# Antibody replacements against an HMG box protein

The target is the HMG box domain-containing protein of Acrobeloides nanus.

Target sequence: MTAKKSAKDSNAPKRPMSAYFFFVQDARPRLTQQGLKGPALLKASGVEWKELSPQQKAKFEVQAKDAKAKYEKEMAEYKAAK

Starting antibody Fv, with heavy (HC) and light (LC) chains each numbered sequentially: VH: QVQLTESGPGLVAPSQSLSITCTVSGFSLTDYAMHWVRQPPGKGLEWLVVIIADDDTSYNSALKSRLSISKDNSKSQVFLKMNSLQTDDTAMYYCARSGGVFYWGQGTTLTVSS VL: DIELTQSPATLSVTPGDSVSLSCRASQSVLSILHWYQQKSHESPRLLIKYASARDSGIPSRFSGSGSGTDFTLSINSVETEDFGMYFCQQRSPGQSTFGGGTKLEIK

Structure prediction before any mutation:
Amino acid sequence: MTAKKSAKDSNAPKRPMSAYFFFVQDARPRLTQQGLKGPALLKASGVEWKELSPQQKAKFEVQAKDAKAKYEKEMAEYKAAK
Amino acid sequence: QVQLTESGPGLVAPSQSLSITCTVSGFSLTDYAMHWVRQPPGKGLEWLVVIIADDDTSYNSALKSRLSISKDNSKSQVFLKMNSLQTDDTAMYYCARSGGVFYWGQGTTLTVSS
Amino acid sequence: DIELTQSPATLSVTPGDSVSLSCRASQSVLSILHWYQQKSHESPRLLIKYASARDSGIPSRFSGSGSGTDFTLSINSVETEDFGMYFCQQRSPGQSTFGGGTKLEIK
């Protein structure tokens, strides 16, 4: 399964999410229940993220590592199809 | 079950240094940020400093040259030190646990007087 | 630094009155603003988080509103246990500031 390379190619692999954005997704239901949305939800997430320990960040770092590995593999396959 | 207890010298002479300890129970310092806040008698709250669970720190810029924070995870203790005390450093000193919103200790009074 | 200005400095009321306390930020804090009650010789007690969400166990006569720079704490029908100091707090990553407080006292 190979993707064809071109400018703005819709078949190009999508960029992987960061650990922070995985955390935002995880926190969103709770923060939404407290009345936050949009920019306020993102700022509250940033306040919490800054204060998390490496141990508390670990599952999000694993998710980001897995997403990056998938992206790199898919990008290599995409480029090889030139 | 979460408890934060501040302890310190109570009375200190001007120009000397403050050392206050926050002893915690019911949680691990490896999991939470810890803040110090003070309150002069009859006045408002002034944020001083945070130590993040991974030992990164951030200080109130007006007081940074006189403050330091450290902790001992194995003893469940956070330490505040402040140099060059003056009478207007007289205040109640609180530690607070944070994961976003503060959980406050009981406070300990420091009086700086000749 | 973000400054929080609370007004009035002192508010004298009779039990049963309804009141509003103001907190104004020098720049937008979005909704990352909390309200505390503090009685004499006690630590601050969280009332409202994120501008409008009551903390667990806080009576419904307390409510918060606002976003951005202008915030209000409202107390509907003040009770005798409500007298004391009220503070607002903003949070930024690794940082916080507090308002100067409003003293709610019996008339």
């Amino acid at each position: 399964m190979t993707a064809k390379k071109s400018a703005k190619d819709s078949n190009a692999p999508k960029r992987p999410m960061s650990a922070y954005f995985f955390f935002v997704q995880d926190a969103r239901p709770r923060l939404t229940q407290q009345g936050l949305k949009g920019p306020a939800l993102l700022k509250a997430s940033g306040v919490e993220w800054k204060e998390l320990s490496p141990q508390q960040k670990a599952k999000f770092e694993v998710q980001a590592k897995d997403a990056k590995a998938k992206y790199e593999k898919e990008m290599a396959e995409y480029k090889a199809a030139k | 079950q979460v408890q934060l207890t501040e302890s310190g010298p109570g009375l200190v002479a001007p120009s000397q240094s403050l050392s206050i300890t926050c002893t915690v129970s019911g949680f691990s310092l490896t999991d939470y940020a810890m803040h110090w806040v003070r309150q002069p008698p009859g006045k408002g709250l002034e944020w001083l400093v945070v130590i993040i669970a991974d030992d990164d720190t951030s200080y109130n810029s007006a007081l940074k040259s006189r403050l330091s924070i450290s902790k001992d995870n194995s003893k469940s203790q956070v330490f505040l030190k402040m140099n060059s005390l003056q009478t207007d450093d007289t205040a109640m000193y609180y530690c607070a646990r944070s994961g976003g919103v503060f959980y406050w200790g009981q406070g300990t009074t420091l009086t700086v007087s000749s | 630094d973000i400054e929080l200005t609370q007004s009035p400095a002192t508010l004298s009321v009779t039990p049963g009155d309804s009141v509003s306390l103001s907190c104004r930020a020098s720049q937008s804090v979005l909704s990352i603003l909390h309200w505390y009650q503090q009685k004499s010789h006690e630590s601050p007690r969280l009332l409202i988080k994120y501008a409008s969400a009551r903390d667990s166990g806080i009576p419904s006569r307390f409510s918060g509103s606002g976003s951005g720079t202008d915030f209000t704490l409202s107390i509907n029908s003040v009770e005798t246990e409500d007298f004391g100091m009220y503070f607002c707090q903003q949070r930024s990553p690794g940082q916080s500031t507090f308002g100067g407080g409003t003293k709610l006292e019996i008339k």

Every structure and binding outcome described here is computed rather than measured.

## Candidate 1

We change HC aspartate 56 to glutamate and LC tyrosine 50 to serine. The aspartate forms a salt bridge with target Lys50, while the tyrosine lies against target Leu31, Gln34, Leu36 and Ala44.

The resulting complex is predicted to be looser than with the parent sequence, the best design so far, which we keep. No reliable binding pose emerges. Serine probably cannot cover the largely nonpolar patch under the ring, although the longer acid may also contribute.

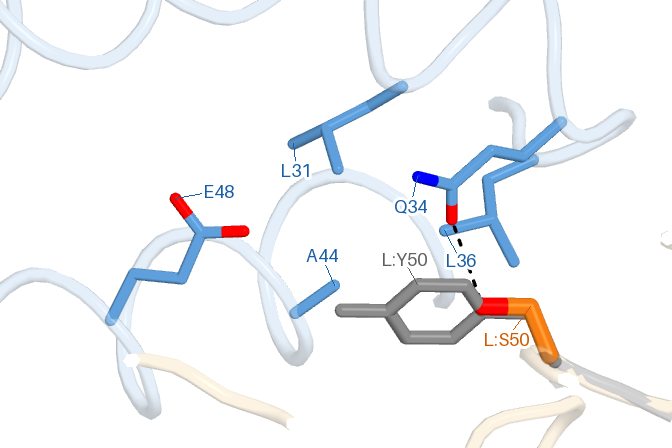
LC tyrosine 50 to serine, with the old side chain gray, the new one orange, and target Leu31, Gln34, Leu36 and Ala44 blue. Dashes in these pictures mark polar contacts in a single prediction; the text goes by what most predictions agree on, which may be fewer bonds.

## Candidate 2

The replacement is LC leucine 30 to valine, in CDR-L1, where the leucine rests on target Pro39, Ala40 and Lys43.

Predicted affinity drops sharply, so the parent sequence stands. The antibody cannot be placed with confidence. Both residues are hydrophobic, which suggests that leucine's reach and shape matter here.

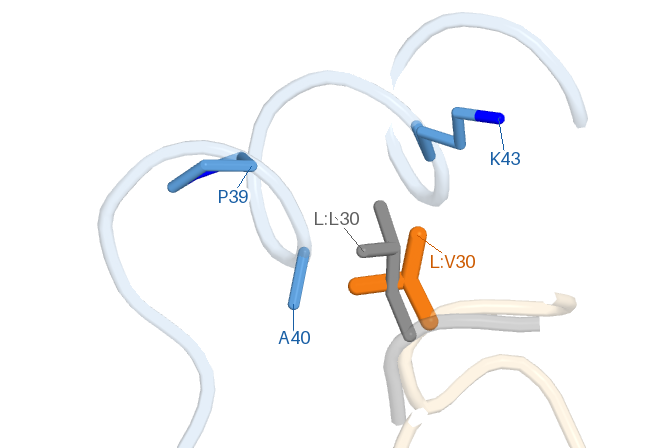
LC leucine 30 to valine, beside target Pro39, Ala40 and Lys43.

## Candidate 3

We change LC glycine 94 to glutamine in CDR-L3. The glycine only grazes target Lys50.

After this replacement, the binder is expected to lose affinity, and we discard it. The glutamine finds no lasting partner, though LC Tyr50 gains a hydrogen bond to target Glu48. These contacts do not explain the loss; perhaps the loop benefits from glycine's flexibility.

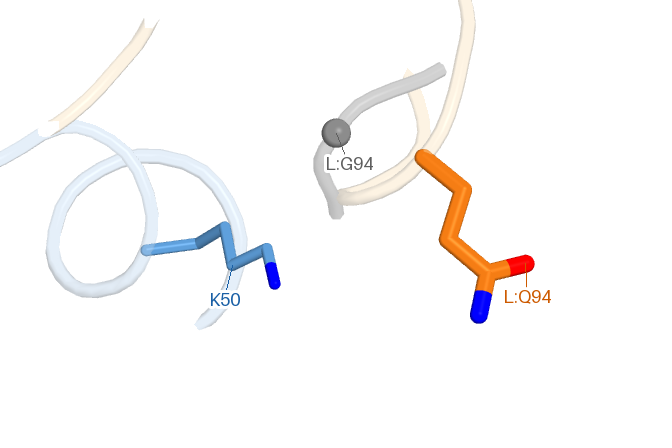
LC glycine 94 to glutamine, with target Lys50.

## Candidate 4

This candidate combines LC valine 29 to glutamate with LC arginine 91 to leucine. The valine brushes target Lys43. The arginine, in CDR-L3, lies on target Val47 and forms a salt bridge with Glu51.

The modelled interaction loses much of its strength, and neither replacement is kept. The pose is uncertain. Leucine cannot pair with a carboxylate, a plausible cause, but the new charge at LC position 29 could also disturb CDR-L1.

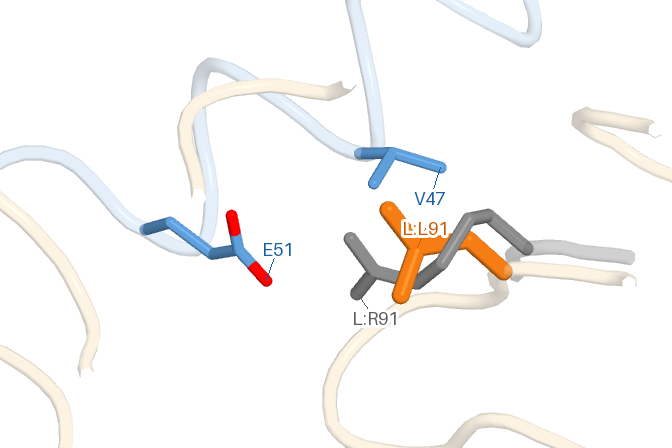
LC arginine 91 to leucine, with target Val47 and Glu51.

## Candidate 5

We change HC aspartate 31 to asparagine in CDR-H1 and LC glutamine 95 to serine in CDR-L3. The aspartate has a backbone hydrogen bond with target Gln56, and the glutamine has no steady target contact.

The complex is predicted to be tighter, so both replacements enter the parent sequence. The hydrogen bond persists and the serine finds no stable partner, leaving the gain unexplained by contacts. Removing a charge or shortening a loop side chain might help, but we cannot separate the two.

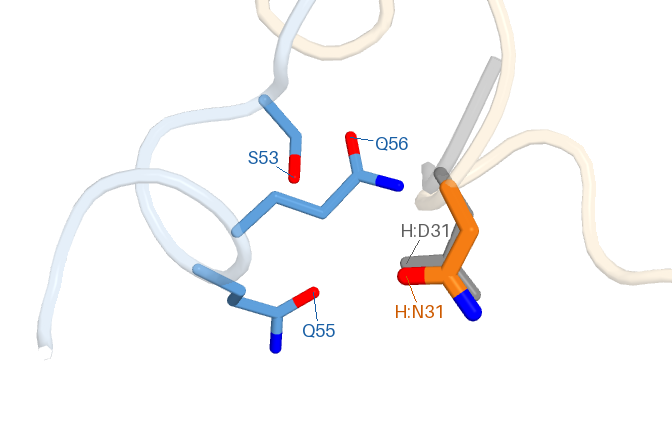
HC aspartate 31 to asparagine, near target Ser53, Gln55 and Gln56.

## Candidate 6

The replacements are LC arginine 91 to tyrosine and LC serine 92 to lysine. The arginine contacts target Val47 and pairs with Glu51, while the serine skims target Lys43 and Val47.

Computed affinity falls steeply, and the parent sequence is retained. No dependable pose results. Losing the salt bridge may be costly, as may placing a lysine near the positive charge of target Lys43.

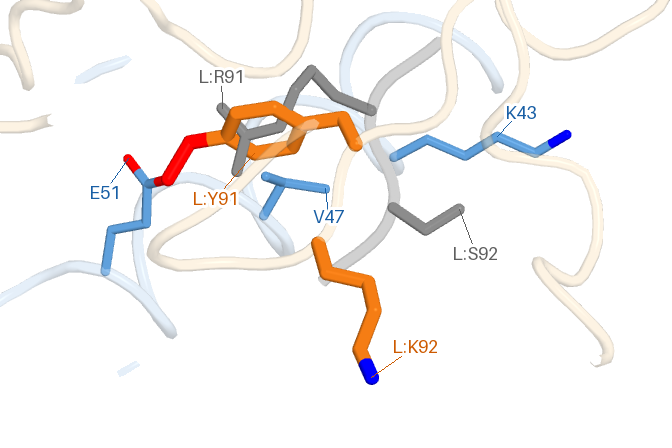
LC arginine 91 to tyrosine and serine 92 to lysine, with target Lys43, Val47 and Glu51.

## Candidate 7

We change HC isoleucine 52 to phenylalanine and LC serine 31 to alanine. The isoleucine, in CDR-H2, sits against target Lys50 and Glu51. The serine, in CDR-L1, lightly touches target Leu36 and Ala40.

With this pair, the binder is expected to lose affinity, so we keep the parent sequence. The ring holds the old contacts and adds target Val47, while the alanine just reaches target Gln34. The extra packing does not explain a loss, and either replacement could be responsible.

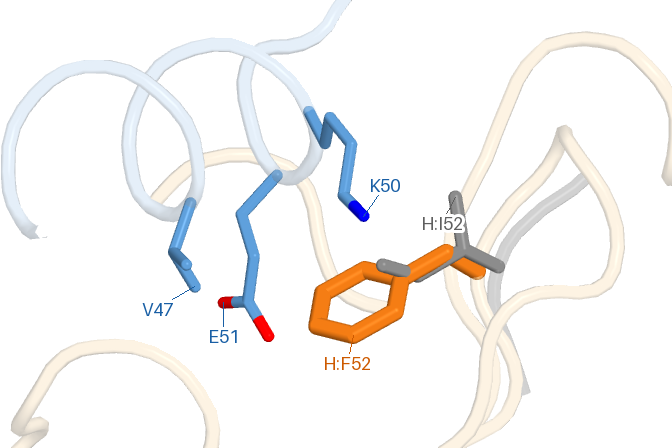
HC isoleucine 52 to phenylalanine, with the old binder laid onto the new pose beside target Val47, Lys50 and Glu51.

## Candidate 8

The replacement is HC isoleucine 52 to tyrosine, at the same contact with target Lys50 and Glu51.

The modelled interaction is far weaker than the parent sequence's, and isoleucine stays. With no trustworthy pose, we can only suspect that a ring extended by a hydroxyl crowds the site or buries a polar group without a partner.

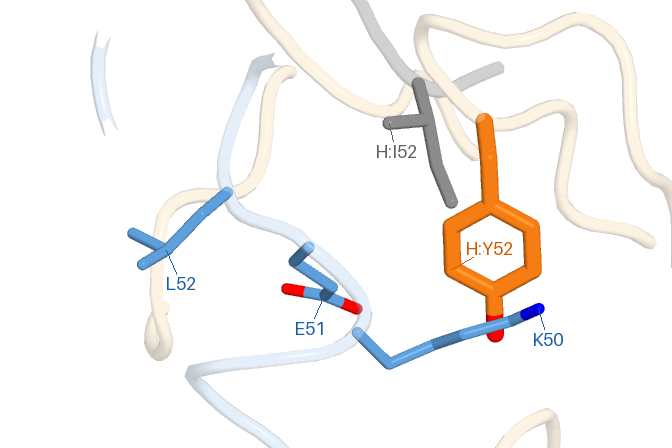
HC isoleucine 52 to tyrosine, with target Lys50, Glu51 and Leu52.

## Candidate 9

We change HC glycine 99 to leucine in CDR-H3. The glycine makes only glancing contact with target Glu48.

The complex is predicted to be tighter, and this becomes the parent sequence. The leucine settles against target Glu51 and Leu52, and HC Gly100 gains a backbone hydrogen bond to target Glu51. The side chain probably fills unused space and helps position the loop.

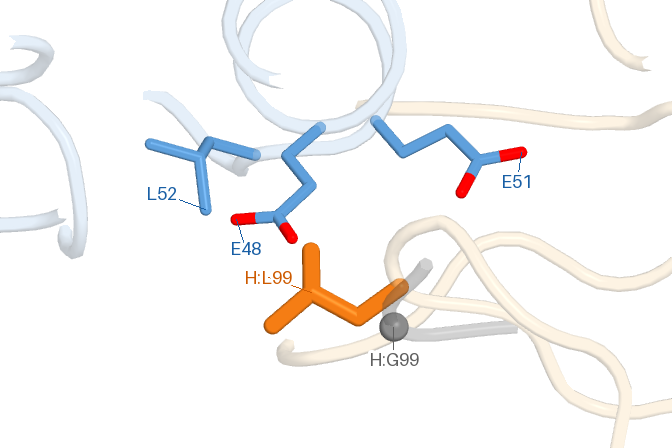
HC glycine 99 to leucine, with target Glu48, Glu51 and Leu52.

## Candidate 10

The replacement is HC alanine 53 to histidine in CDR-H2, where the alanine touches target Ser53.

Predicted affinity is about level, so we keep alanine. The histidine contacts target Ser53 and Pro54 and hydrogen bonds to the backbone of target Leu52. The cost of stripping water from the polar ring may cancel those gains.

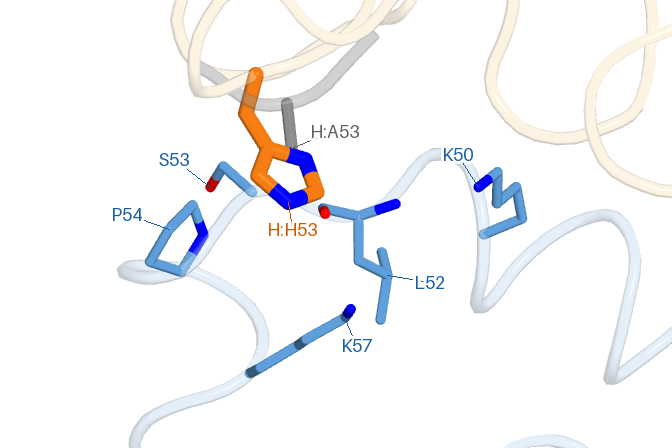
HC alanine 53 to histidine, near target Leu52, Ser53 and Pro54.

## Candidate 11

We change LC isoleucine 32 to threonine in CDR-L1 and LC tyrosine 50 to arginine in CDR-L2. The isoleucine meets target Lys43 and Ala44, and the tyrosine covers target Leu31, Gln34, Leu36 and Ala44.

After these replacements, a large loss of affinity is expected, and both are dropped. The binding geometry is unresolved. Each brings a more polar group to a largely nonpolar surface, probably spoiling the packing, though their shares are unknown.

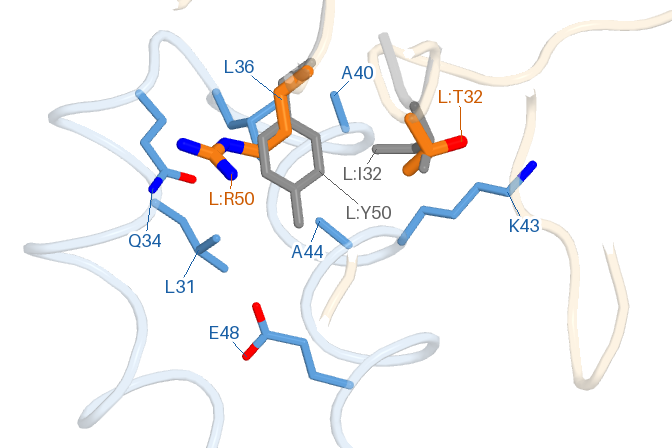
LC tyrosine 50 to arginine and isoleucine 32 to threonine, laid onto the earlier pose beside target Leu31, Gln34, Leu36, Lys43 and Ala44.

## Candidate 12

This candidate pairs HC leucine 99 to phenylalanine with LC proline 93 to isoleucine. The leucine contacts target Glu51 and Leu52, and the CDR-L3 proline contacts target Val47 and Lys50.

The modelled interaction keeps roughly the strength of the parent sequence, which remains unchanged. The phenylalanine lies against target Phe23, Glu48 and Leu52, while the isoleucine adds target Gly46 to the proline's contacts. Both sites may tolerate other hydrophobic shapes, or opposing effects may cancel.

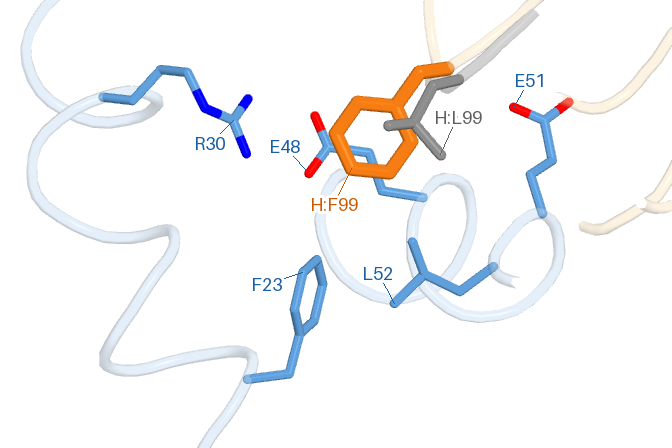
HC leucine 99 to phenylalanine, near target Phe23, Glu48, Glu51 and Leu52.

## Candidate 13

We change HC isoleucine 52 to phenylalanine and HC valine 101 to isoleucine. Isoleucine 52 now rests on target Lys50 alone, and the CDR-H3 valine has no persistent target contact.

The complex is predicted to be tighter, so both replacements are carried forward. The ring spans target Lys50 and Glu51, HC Ile101 gains no steady contact, and LC Pro93 loses its packing against target Lys50. Since the same phenylalanine accompanies a loss in candidate 7, the difference may lie in the companion replacements or in HC Leu99, acquired since then.

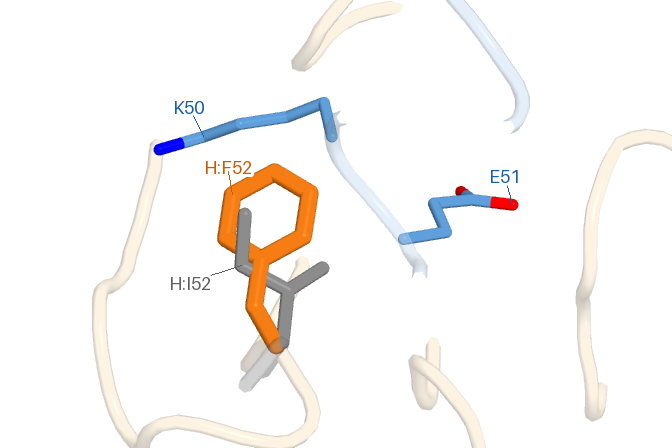
HC isoleucine 52 to phenylalanine, with target Lys50 and Glu51.

## Candidate 14

The replacements are HC serine 98 to tryptophan and HC leucine 99 to arginine, both in CDR-H3. The serine hydrogen bonds to target Glu51, and the leucine lies on target Glu51 and Leu52.

Computed affinity is far lower, and the parent sequence stands. The tryptophan contacts target Val47 and Glu51, the arginine scarcely reaches target Gln56, and LC Pro93 picks up target Gly46. Target Glu51 loses its hydrogen bonds from HC positions 98 and 100, which the new packing probably cannot repay.

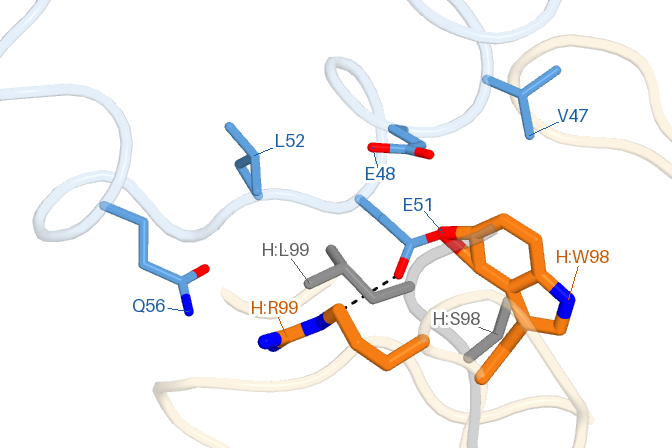
HC serine 98 to tryptophan and leucine 99 to arginine, near target Val47, Glu51, Leu52 and Gln56.

## Candidate 15

We change HC aspartate 56 to leucine and LC arginine 91 to serine. They form salt bridges with target Lys50 and Glu51 respectively, and the arginine also covers target Val47.

The binder is expected to lose affinity, so neither replacement is kept. The leucine has no stable contact and the serine only brushes target Lys43 and Val47, although LC Pro93 regains target Lys50. The missing salt bridges are the likely cause.

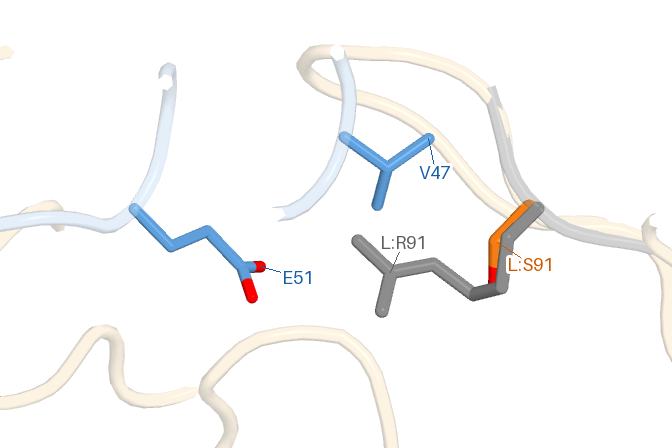
LC arginine 91 to serine, with target Val47 and Glu51.

## The resulting design

Candidate 13 is the best overall, with a confidently modelled interface and far better predicted binding than the start. It carries HC aspartate 31 to asparagine, isoleucine 52 to phenylalanine, glycine 99 to leucine and valine 101 to isoleucine, plus LC glutamine 95 to serine.

Final sequence: VH: QVQLTESGPGLVAPSQSLSITCTVSGFSLTNYAMHWVRQPPGKGLEWLVVIFADDDTSYNSALKSRLSISKDNSKSQVFLKMNSLQTDDTAMYYCARSLGIFYWGQGTTLTVSS VL: DIELTQSPATLSVTPGDSVSLSCRASQSVLSILHWYQQKSHESPRLLIKYASARDSGIPSRFSGSGSGTDFTLSINSVETEDFGMYFCQQRSPGSSTFGGGTKLEIK

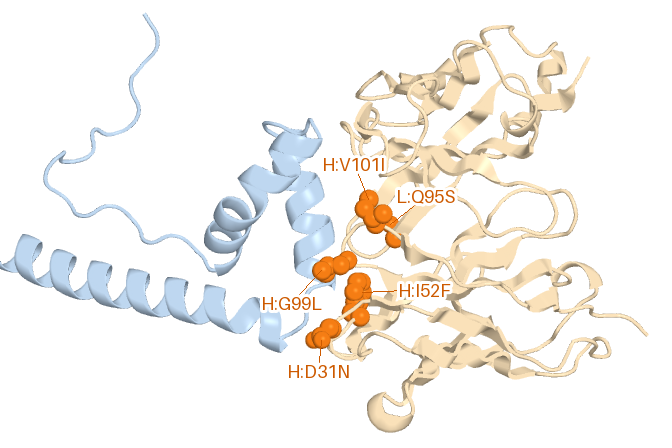
The final complex, with the target pale blue, the binder pale orange and the changed side chains as orange spheres.

## What this target wants

The predictions favor surrounding target Glu51 with polar partners: hydrogen bonds from HC His35, HC Ser98 and the HC Gly100 backbone, and a positive charge from LC Arg91. Next door, target Lys50 pairs with the short acid HC Asp56.

They also favor hydrophobic cover. Leucine at HC position 99 is the only gain traced to a single replacement, while the value of phenylalanine at HC position 52 may depend on context. LC Leu30, Ile32 and Tyr50 supply sizeable aliphatic and aromatic surfaces for the target patch between Leu31 and Ala44.

The predictions argue against valine at LC position 30, glutamine at LC position 94 and tyrosine at HC position 52. With less certainty, because the replacements come in pairs, they also disfavor removing the salt bridges, making LC positions 32 and 50 more polar, and putting bulky or charged residues in place of HC Ser98 and Leu99 respectively. Added contacts alone do not ensure tighter predicted binding.